Researcher: The target is an OmpH family outer membrane protein from Bacteroidota: MKKFFLAAIGLSMLASCQQPAAVENTEKGIRLAYVRIESLQSQYNYFQELVGELQAEEEKIVVELQRRQQELQTNIELYQQEAPKMTARQREANEADLRRVQQNYLQVEQAAQGQMMQRQNDLTVMMREDMNSAIETLKEELNLDFILLYEEGGQIIYANDEYDITERMVRMLNENRENPSEEEATEATEEAADSAVVE

The starting nanobody, numbered straight along its chain like the target, is: QVQLQESGGGLVQPGGSLRLSCIASGRIYDNYPMGWFRQVPGKERTFVSGIYWSDGSTYYVNSVKGRFTISRDRAKNTVYLQMNSLKPEDTAVYYCAAFDKRLFKFYWGQGTQVTVSS

Predicted structure:
């Protein structure tokens, strides 16, 4: 069935002659395509760039938390060595300080983990929004009634490769980031202005 | 793949309590952070609380610290959110979530409504 999927593309490749009317009229059923989400995500350059930046930031957080944990452990060990030489008041003051440092560590860890979860979700929302924008264009170009999402372990057990539009969608997503529409360019300018004002 | 089902939402007075449950069907891997998001109509889902499946470490957004407690029961494949001292601003649809880092994908439950009003 590559002819039906390639019919929009293949029709332009046969542009030297009129298209047979019977070919266009033989498709009375529902026109379907599907997209392999894992393949789409892995080939969408802007998405992969943002995932990489998020992963790099996560790695920096892990290193910083490890440094803070090691510093706390060192301070506990030093206190344990000196505690027999201290008065009860000195021990109480040192232990209160160690508890304060430990609570600060826990607060930093919790804030960082919560922020990371939120940012991961924000990125998946951005991906979905970009896909929806590309779908609006593709459904018109290919005259589709449905575009299905194919993922491992999902609802689609088998799908013929002829209905796979993943590569076309990848190209559109990447092209949209290189050549944004007038509406998208206006929104990006407004967001940049808003960020500059906040500073 | 993981499927999640929430329960335990409802209507409660300010200062009241609710306990949400999230039962997972399918495999929960040790590296899956799990937790709760909430959504007010017209706004995006926002993080509430999370738990690492492996070591049980927990984390919370500042606005719920000290009032909400997340926990898990590995034998029952269940995550809980105990919500105490509820406030009107806690009113939302609460979603159970699991994040698969390998696929960069969230799995969501269907949501359970929590309403805090007199």
């Amino acid at each position: 069935m590559k002819k039906f999927f390639l019919a929009a593309i293949g029709l332009s490749m046969l542009a030297s002659c009129q298209q047979p009317a019977a070919v266009e009229n033989t498709e009375k059923g529902i026109r379907l395509a599907y997209v392999r989400i894992e393949s789409l995500q892995s080939q969408y350059n802007y998405f992969q760039e943002l995932v990489g930046e998020l992963q790099a930031e996560e790695e920096k957080i892990v290193v910083e938390l490890q440094r803070r944990q090691q510093e706390l452990q060192t301070n506990i060990e030093l206190y344990q060595q000196e505690a027999p030489k201290m008065t009860a008041r000195q021990r109480e003051a040192n232990e209160a300080d160690l508890r304060r440092v430990q609570q600060n560590y826990l607060q930093v860890e919790q804030a960082a983990q919560g922020q990371m979860m939120q940012r991961q979700n924000d990125l998946t929302v951005m991906m979905r929004e970009d896909m929806n924008s590309a779908i609006e264009t593709l459904k018109e170009e290919l005259n589709l009634d449905f575009i299905l999402l194919y993922e491992e372990g999902g609802q689609i057990i088998y799908a013929n490769d002829e209905y796979d539009i993943t590569e076309r969608m990848v190209r559109m997503l990447n092209e949209n980031r290189e050549n944004p529409s007038e509406e998208e360019a206006t929104e990006a300018t407004e967001e940049a202005a808003d960020s500059a004002v906040v500073e | 793949q993981v499927q999640l089902q929430e329960s335990g939402g409802g209507l409660v007075q300010p200062g009241g309590s609710l306990r949400l449950s999230c039962i997972a069907s399918g495999r929960i891997y040790d590296n899956y952070p799990m937790g709760w998001f909430r959504q007010v109509p017209g706004k995006e889902r926002t993080f509430v609380s999370g738990i690492y499946w492996s070591d049980g470490s927990t984390y919370y957004v500042n606005s719920v610290k000290g009032r909400f407690t997340i926990s898990r029961d590995r034998a029952k494949n269940t995550v809980y959110l105990q919500m105490n001292s509820l406030k009107p601003e806690d009113t939302a649809v609460y979603y159970c979530a699991a994040f698969d880092k390998r696929l960069f994908k969230f799995y969501w439950g269907q949501g359970t409504q929590v309403t805090v009003s007199s």

Where do they meet?

Modeller: Mostly along a helical stretch of the target from Q110 to T124, with nearby F47, V51 and L54 adding a hydrophobic patch. The nanobody uses its CDR loops and part of its framework, and its K101 and K105 form salt bridges with the target's E58 and E151. Every structure and binding outcome here is predicted rather than measured.

Researcher: What happens with Y59I in CDR2 and L103N in CDR3?

Modeller: Predicted affinity is higher, and both mutations carry forward. Y59 lay against the target's Q110, Q113 and M117, while isoleucine reaches only Q113. The backbone of the nanobody's T58 and Y60 now hydrogen-bonds to Q110, replacing a bond from its K65. Position 103 only grazes the target either way. The backbone bonds may help, but neither mutation can take the credit alone.

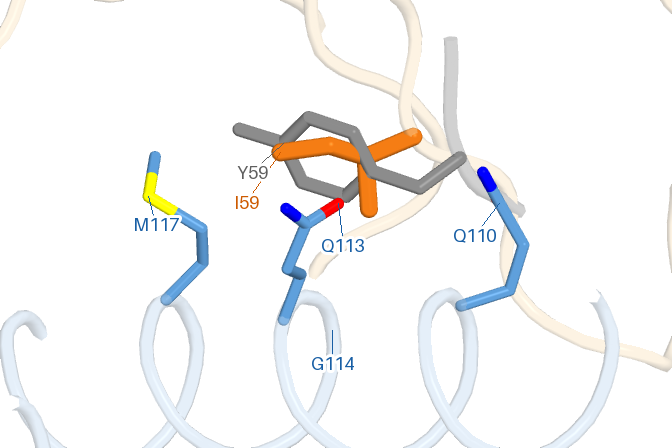
Y59I beside the target's Q110, Q113, G114 and M117, with the old side chain gray, the new one orange and target residues blue. Dashes in these pictures mark polar contacts in a single prediction; some don't hold up in repeat predictions, and the text doesn't count them.

Researcher: Suppose we add P33K in CDR1, Y52F in CDR2 and K105Q in CDR3.

Modeller: Predicted affinity is higher again, making this the best design so far. Proline touched only the target's M117. Lysine keeps that contact and adds a salt bridge to E58 and a hydrogen bond to Q120, as suits a long carbon chain with a charged tip. F52 just brushes Q113, and Q105 gives up the bridge to E151. K33 is the likeliest contributor, though it is not isolated.

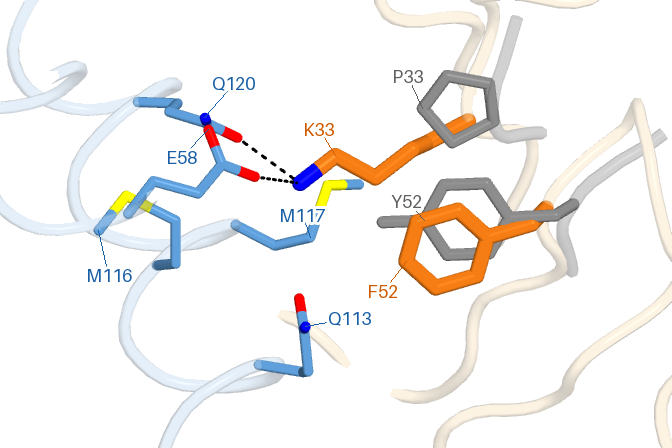
P33K and Y52F near the target's E58, Q113, M117 and Q120.

Researcher: How about I59Y with F104I in CDR3?

Modeller: That mutant has far lower predicted affinity and is dropped. F104 spanned the target's F47, V51, L54, Q120, L123 and T124, whereas isoleucine reaches only F47 and V51. The nanobody's K33 also loses its bond to Q120. Tyrosine broadens the contact at 59, so the smaller side chain at 104 is the likelier problem.

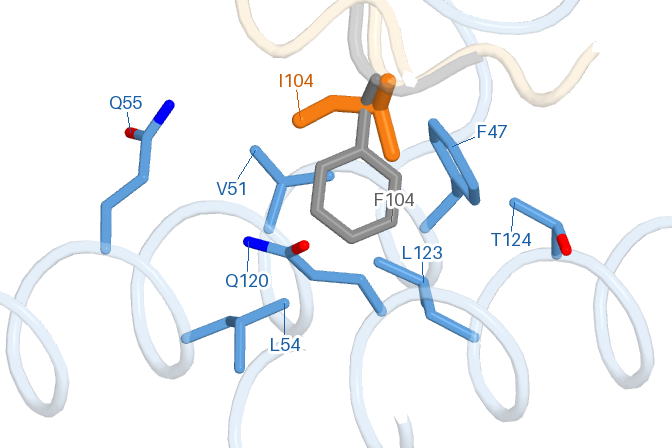
F104I among the target's F47, V51, L54, Q120, L123 and T124.

Researcher: And I59Q and F104M, with K101H in CDR3?

Modeller: Predicted affinity is much lower, and no reliable pose emerges, so the new contacts are unknown. Histidine is mostly uncharged, a poor substitute in the bridge to the target's E58, and flexible methionine lacks phenylalanine's flat face. Either could matter, as could the polar glutamine at 59.

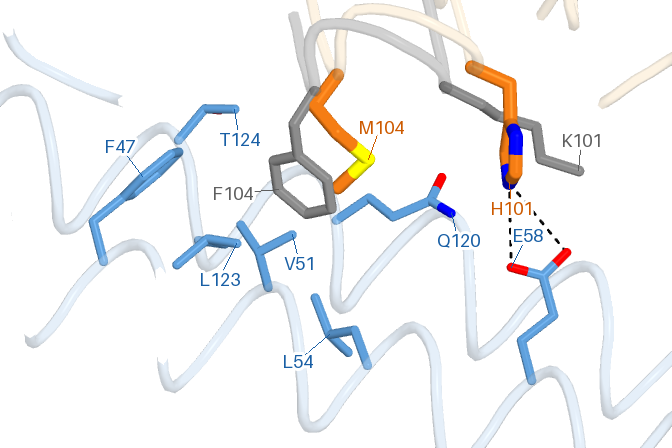
F104M and K101H with the target's F47, V51, L54, E58 and L123.

Researcher: What of T58N and I59N in CDR2, plus F106Q in CDR3?

Modeller: This also gives far lower predicted affinity, with the binding position unresolved. F106 rested against the target's M117, Q120, N121 and T124, and glutamine offers much less nonpolar surface there. T58 bonded through its backbone, which asparagine retains, but the individual effects cannot be separated.

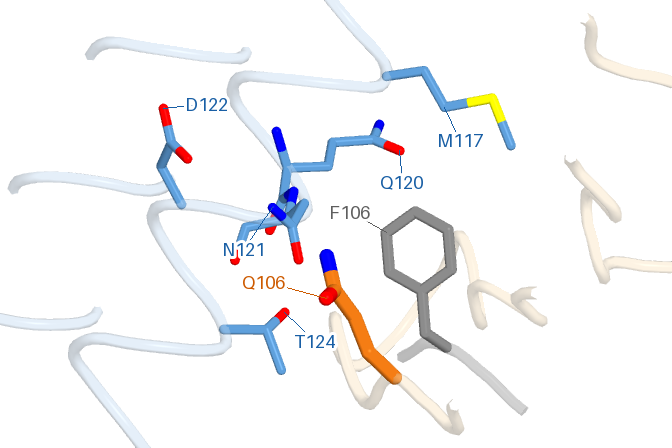
F106Q beside the target's M117, Q120, N121 and T124.

Researcher: Does pairing I59Y with F104V change anything?

Modeller: Predicted affinity is lower than for the best design so far. Y59 meets the target's Q110, Q113 and G114, but valine keeps only F47 and V51 from the ring's former patch. The drop is milder than with isoleucine at 104, although the two reach the same residues. K33 keeps its bond to Q120 here, which may be part of the difference.

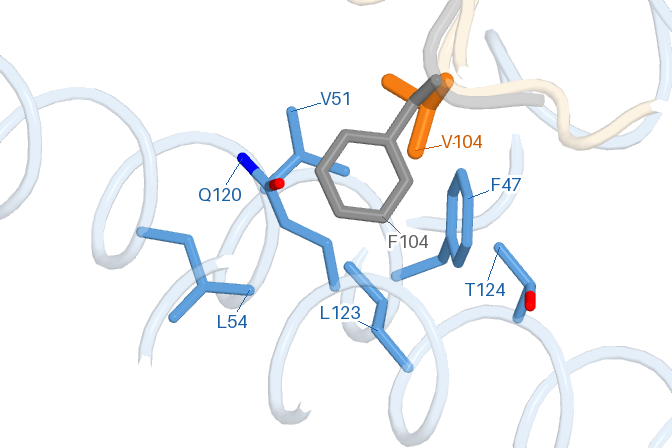
F104V facing the target's F47, V51, L54 and L123.

Researcher: What do K33S and F104Y do together?

Modeller: They leave predicted affinity far lower. Tyrosine touches the same target residues as phenylalanine did, but short serine loses the links to E58 and Q120 and hardly reaches M117. The nanobody's F37 comes away from M117 too. That points toward the missing lysine, though a hydroxyl in the hydrophobic patch could also cost something.

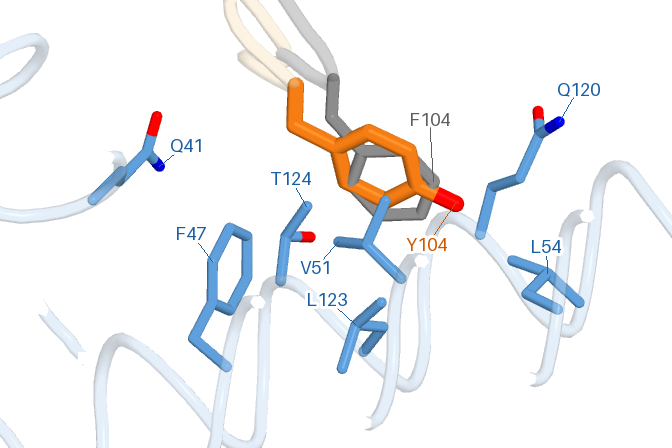
F104Y against the target's F47, V51, L54, Q120, L123 and T124.

Researcher: Take F99M and F106M, both in CDR3.

Modeller: The mutant's predicted affinity is lower. M99 keeps the target's Q120 and gains M117, but M106 lets go of M117 and T124. The nanobody's F104 slips off the target's F47 and T124 toward Q55, and K33 loses its hydrogen bond. Framework R45 bonds to the target's N121 but sits near the like-charged R128. The rings may help hold the surrounding contacts in place.

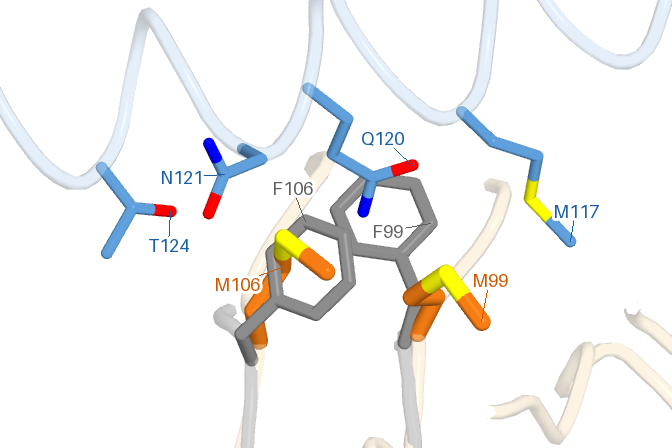
F106M and F99M near the target's M117, Q120, N121 and T124.

Researcher: What about K33F, K101T and F106L?

Modeller: Predicted affinity is much lower, with no trustworthy model of the complex. Both lysines paired with the target's E58, and neither replacement carries a charge. Leucine also removes the ring beside M117 and N121. Any of these losses could contribute.

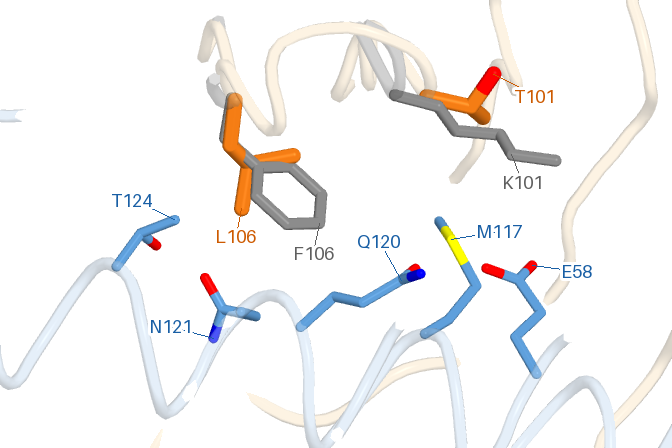
F106L and K101T near the target's E58, M117, Q120 and N121, with the mutant laid onto the earlier design's pose.

Researcher: And histidines, as I59H and F104H?

Modeller: Far lower predicted affinity follows, and the pose is uncertain. Histidine keeps a ring at 104, but a smaller, polar one, plausibly ill suited to the target's F47, V51 and L54. Its effect at 59, where isoleucine touched Q113, is unknown.

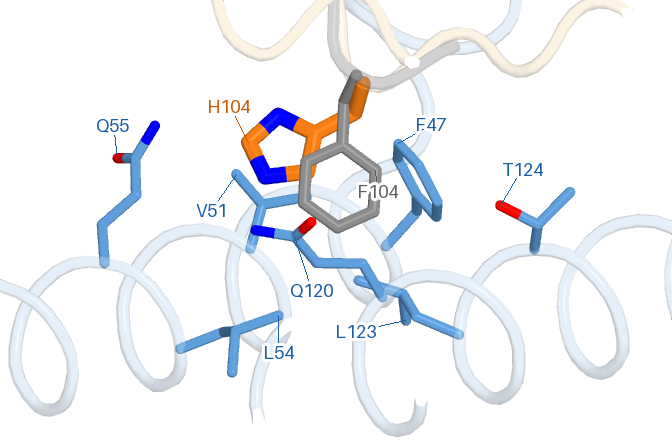
F104H by the target's F47, V51, L54 and L123.

Researcher: How does T58R fare with K101W and F104A?

Modeller: Predicted affinity is far lower, and the nanobody finds no convincing placement. Alanine strips away the ring that covered the hydrophobic patch, tryptophan cannot form a salt bridge to the target's E58, and arginine adds bulk near Q110. The blame cannot be divided among them.

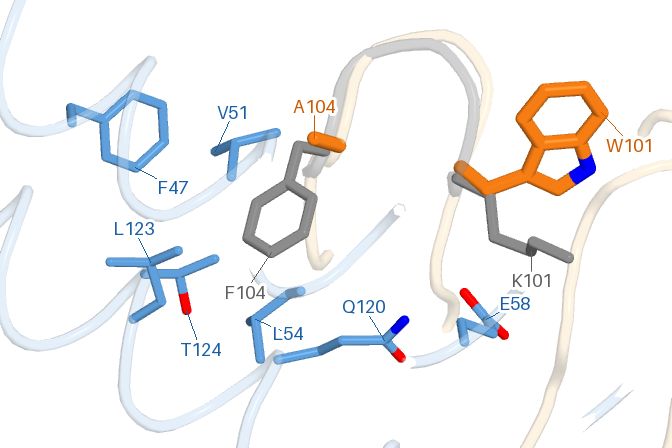
F104A and K101W near the target's F47, V51, L54 and E58, with the mutant laid onto the earlier design's pose.

Researcher: F52Y and F106Y each add just a hydroxyl. What then?

Modeller: Predicted affinity is much lower, without a dependable pose. The starting design bound in the model with Y52, so suspicion falls more on 106. Its place against the target's M117, Q120, N121 and T124 may not accommodate a hydroxyl, though that is an inference.

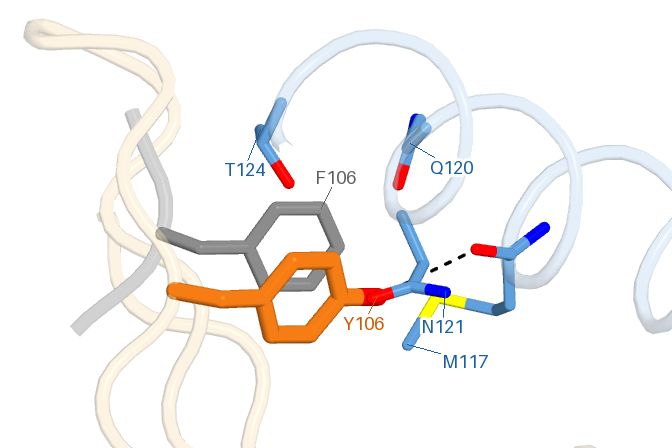
F106Y beside the target's M117, Q120, N121 and T124.

Researcher: What comes of I59A with F104L?

Modeller: Again the predicted affinity is far lower and the pose unsettled. Leucine is hydrophobic but lacks the breadth of the ring that stretched from the target's F47 to T124. Alanine also trims the side chain that met Q113, so both may contribute.

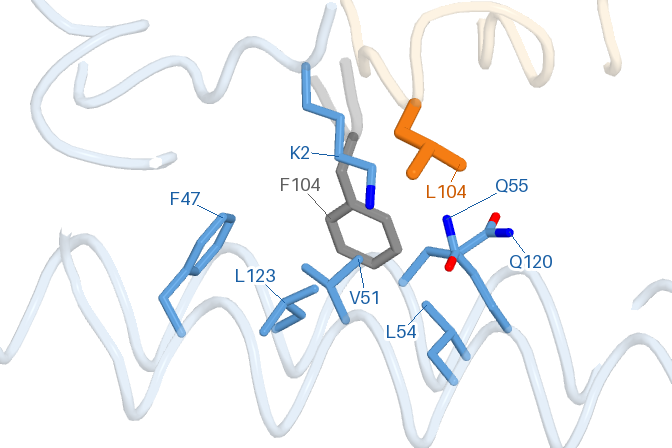
F104L near the target's F47, V51, L54, Q120 and L123.

Researcher: And I59Y with Q105K?

Modeller: Here predicted affinity is higher, and this becomes the best design so far. Both mutations restore starting residues. Tyrosine lies across the target's Q110, Q113, G114 and M117, where isoleucine met only Q113. A flat ring suits that surface, since glycine leaves room against the helix. K105 regains the salt bridge to E151, and the nanobody's F52 settles against Q113. The earlier gains may therefore have come despite the mutations at 59 and 105.

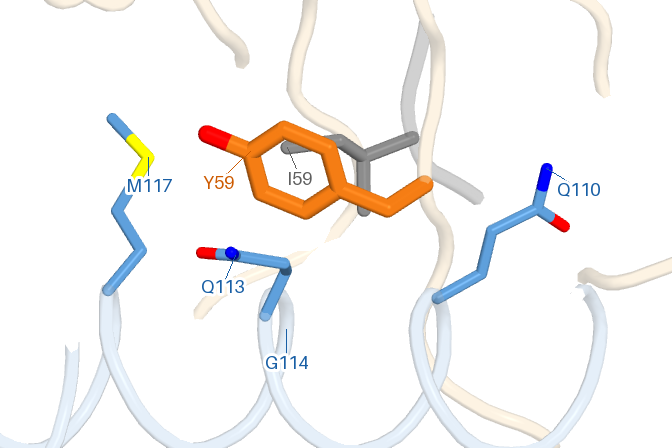
I59Y along the target's Q110, Q113, G114 and M117.

Researcher: From that design, what do K33L and M34F in CDR1 do?

Modeller: They give much lower predicted affinity. Leucine still touches the target's M117 but cannot bond to E58 or Q120. M34 only skimmed M117 and F34 makes no lasting contact, while Y59 loses M117. This fits a need for lysine's charged tip, although the bulkier F34 could also disturb the loop.

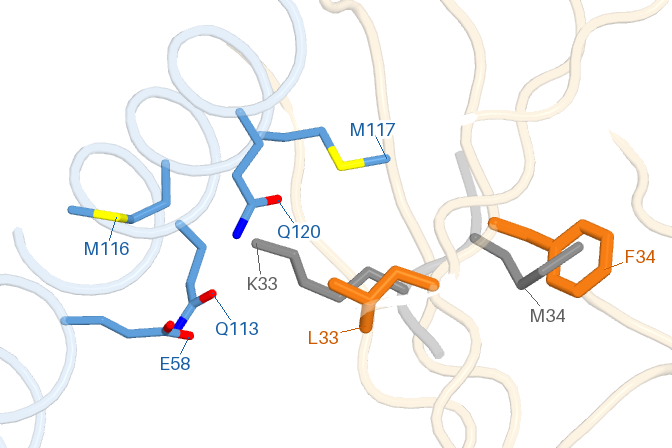
K33L and M34F near the target's E58, Q113, M117 and Q120.

Researcher: How about Y59L and K101R?

Modeller: Predicted affinity is about the same, so neither is kept. Leucine retains the target's Q113 and G114, and the nanobody's T58 and Y60 take up Q110. K101 only grazes Q55 and E58 in the best design so far, whereas arginine forms a salt bridge with E58. Gains and losses may cancel.

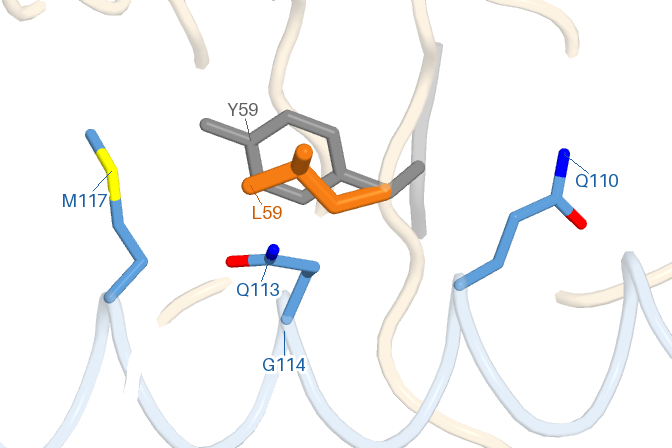
Y59L beside the target's Q110, Q113, G114 and M117.

Researcher: And K33Q with F104Q?

Modeller: Predicted affinity is far lower, and the nanobody shifts position. Q33 loses the links to the target's E58 and Q120, and Q104 leaves the hydrophobic patch, just brushing Q55. F106 also loses T124. Neutral, polar glutamine seems to replace neither the charge nor the ring.

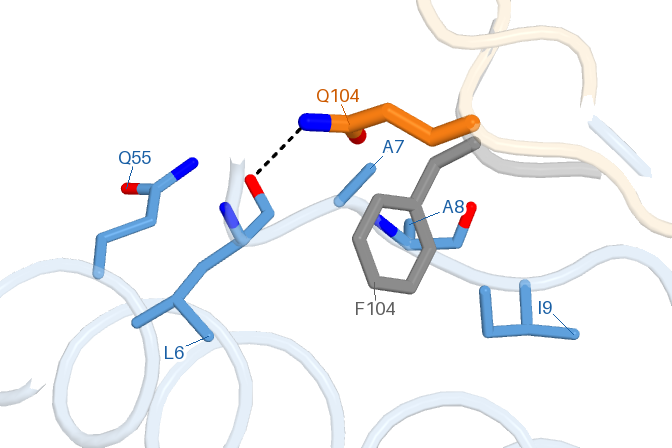
F104Q with the target's L6, A7, A8, I9 and Q55, showing the old binder laid onto the new pose.

Researcher: Which design comes out best overall?

Modeller: The one carrying P33K, Y52F and L103N, with Y59 and K105 restored. Its predicted affinity is far higher than the start's, and its interface is modelled with confidence: QVQLQESGGGLVQPGGSLRLSCIASGRIYDNYKMGWFRQVPGKERTFVSGIFWSDGSTYYVNSVKGRFTISRDRAKNTVYLQMNSLKPEDTAVYYCAAFDKRNFKFYWGQGTQVTVSS

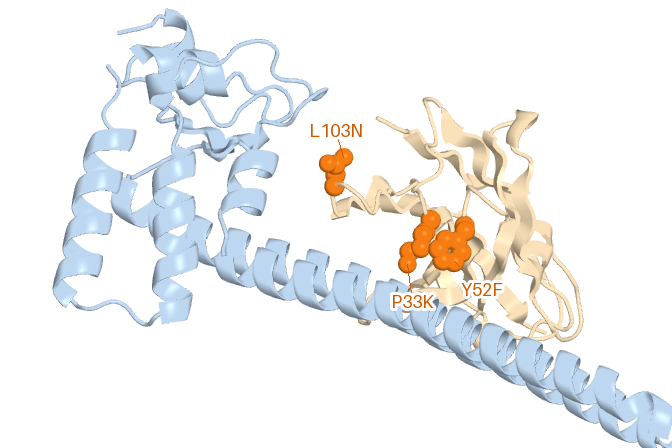
The final complex, with the target pale blue, the nanobody pale orange and side chains that differ from the start as orange spheres.

Researcher: So what does this target want from a binder?

Modeller: The predictions favor phenylalanine at 104, covering the target's F47, V51, L54 and L123, and at 106, against M117, Q120, N121 and T124. They favor lysine at 33, reaching E58 and Q120 while touching M117. Every mutant replacing one of these has lower predicted affinity, though each also carries other mutations.

Around that core, they favor tyrosine at 59 along the helix, with leucine tolerated alongside R101, and lysine at 105 for the target's E151. The nanobody's F37, F47, F52, F99 and W108 add further contact with the helix, while the contacts show no clear role for N103. The changes to avoid are smaller, more flexible or more polar side chains at 104 and 106, and uncharged ones at 33.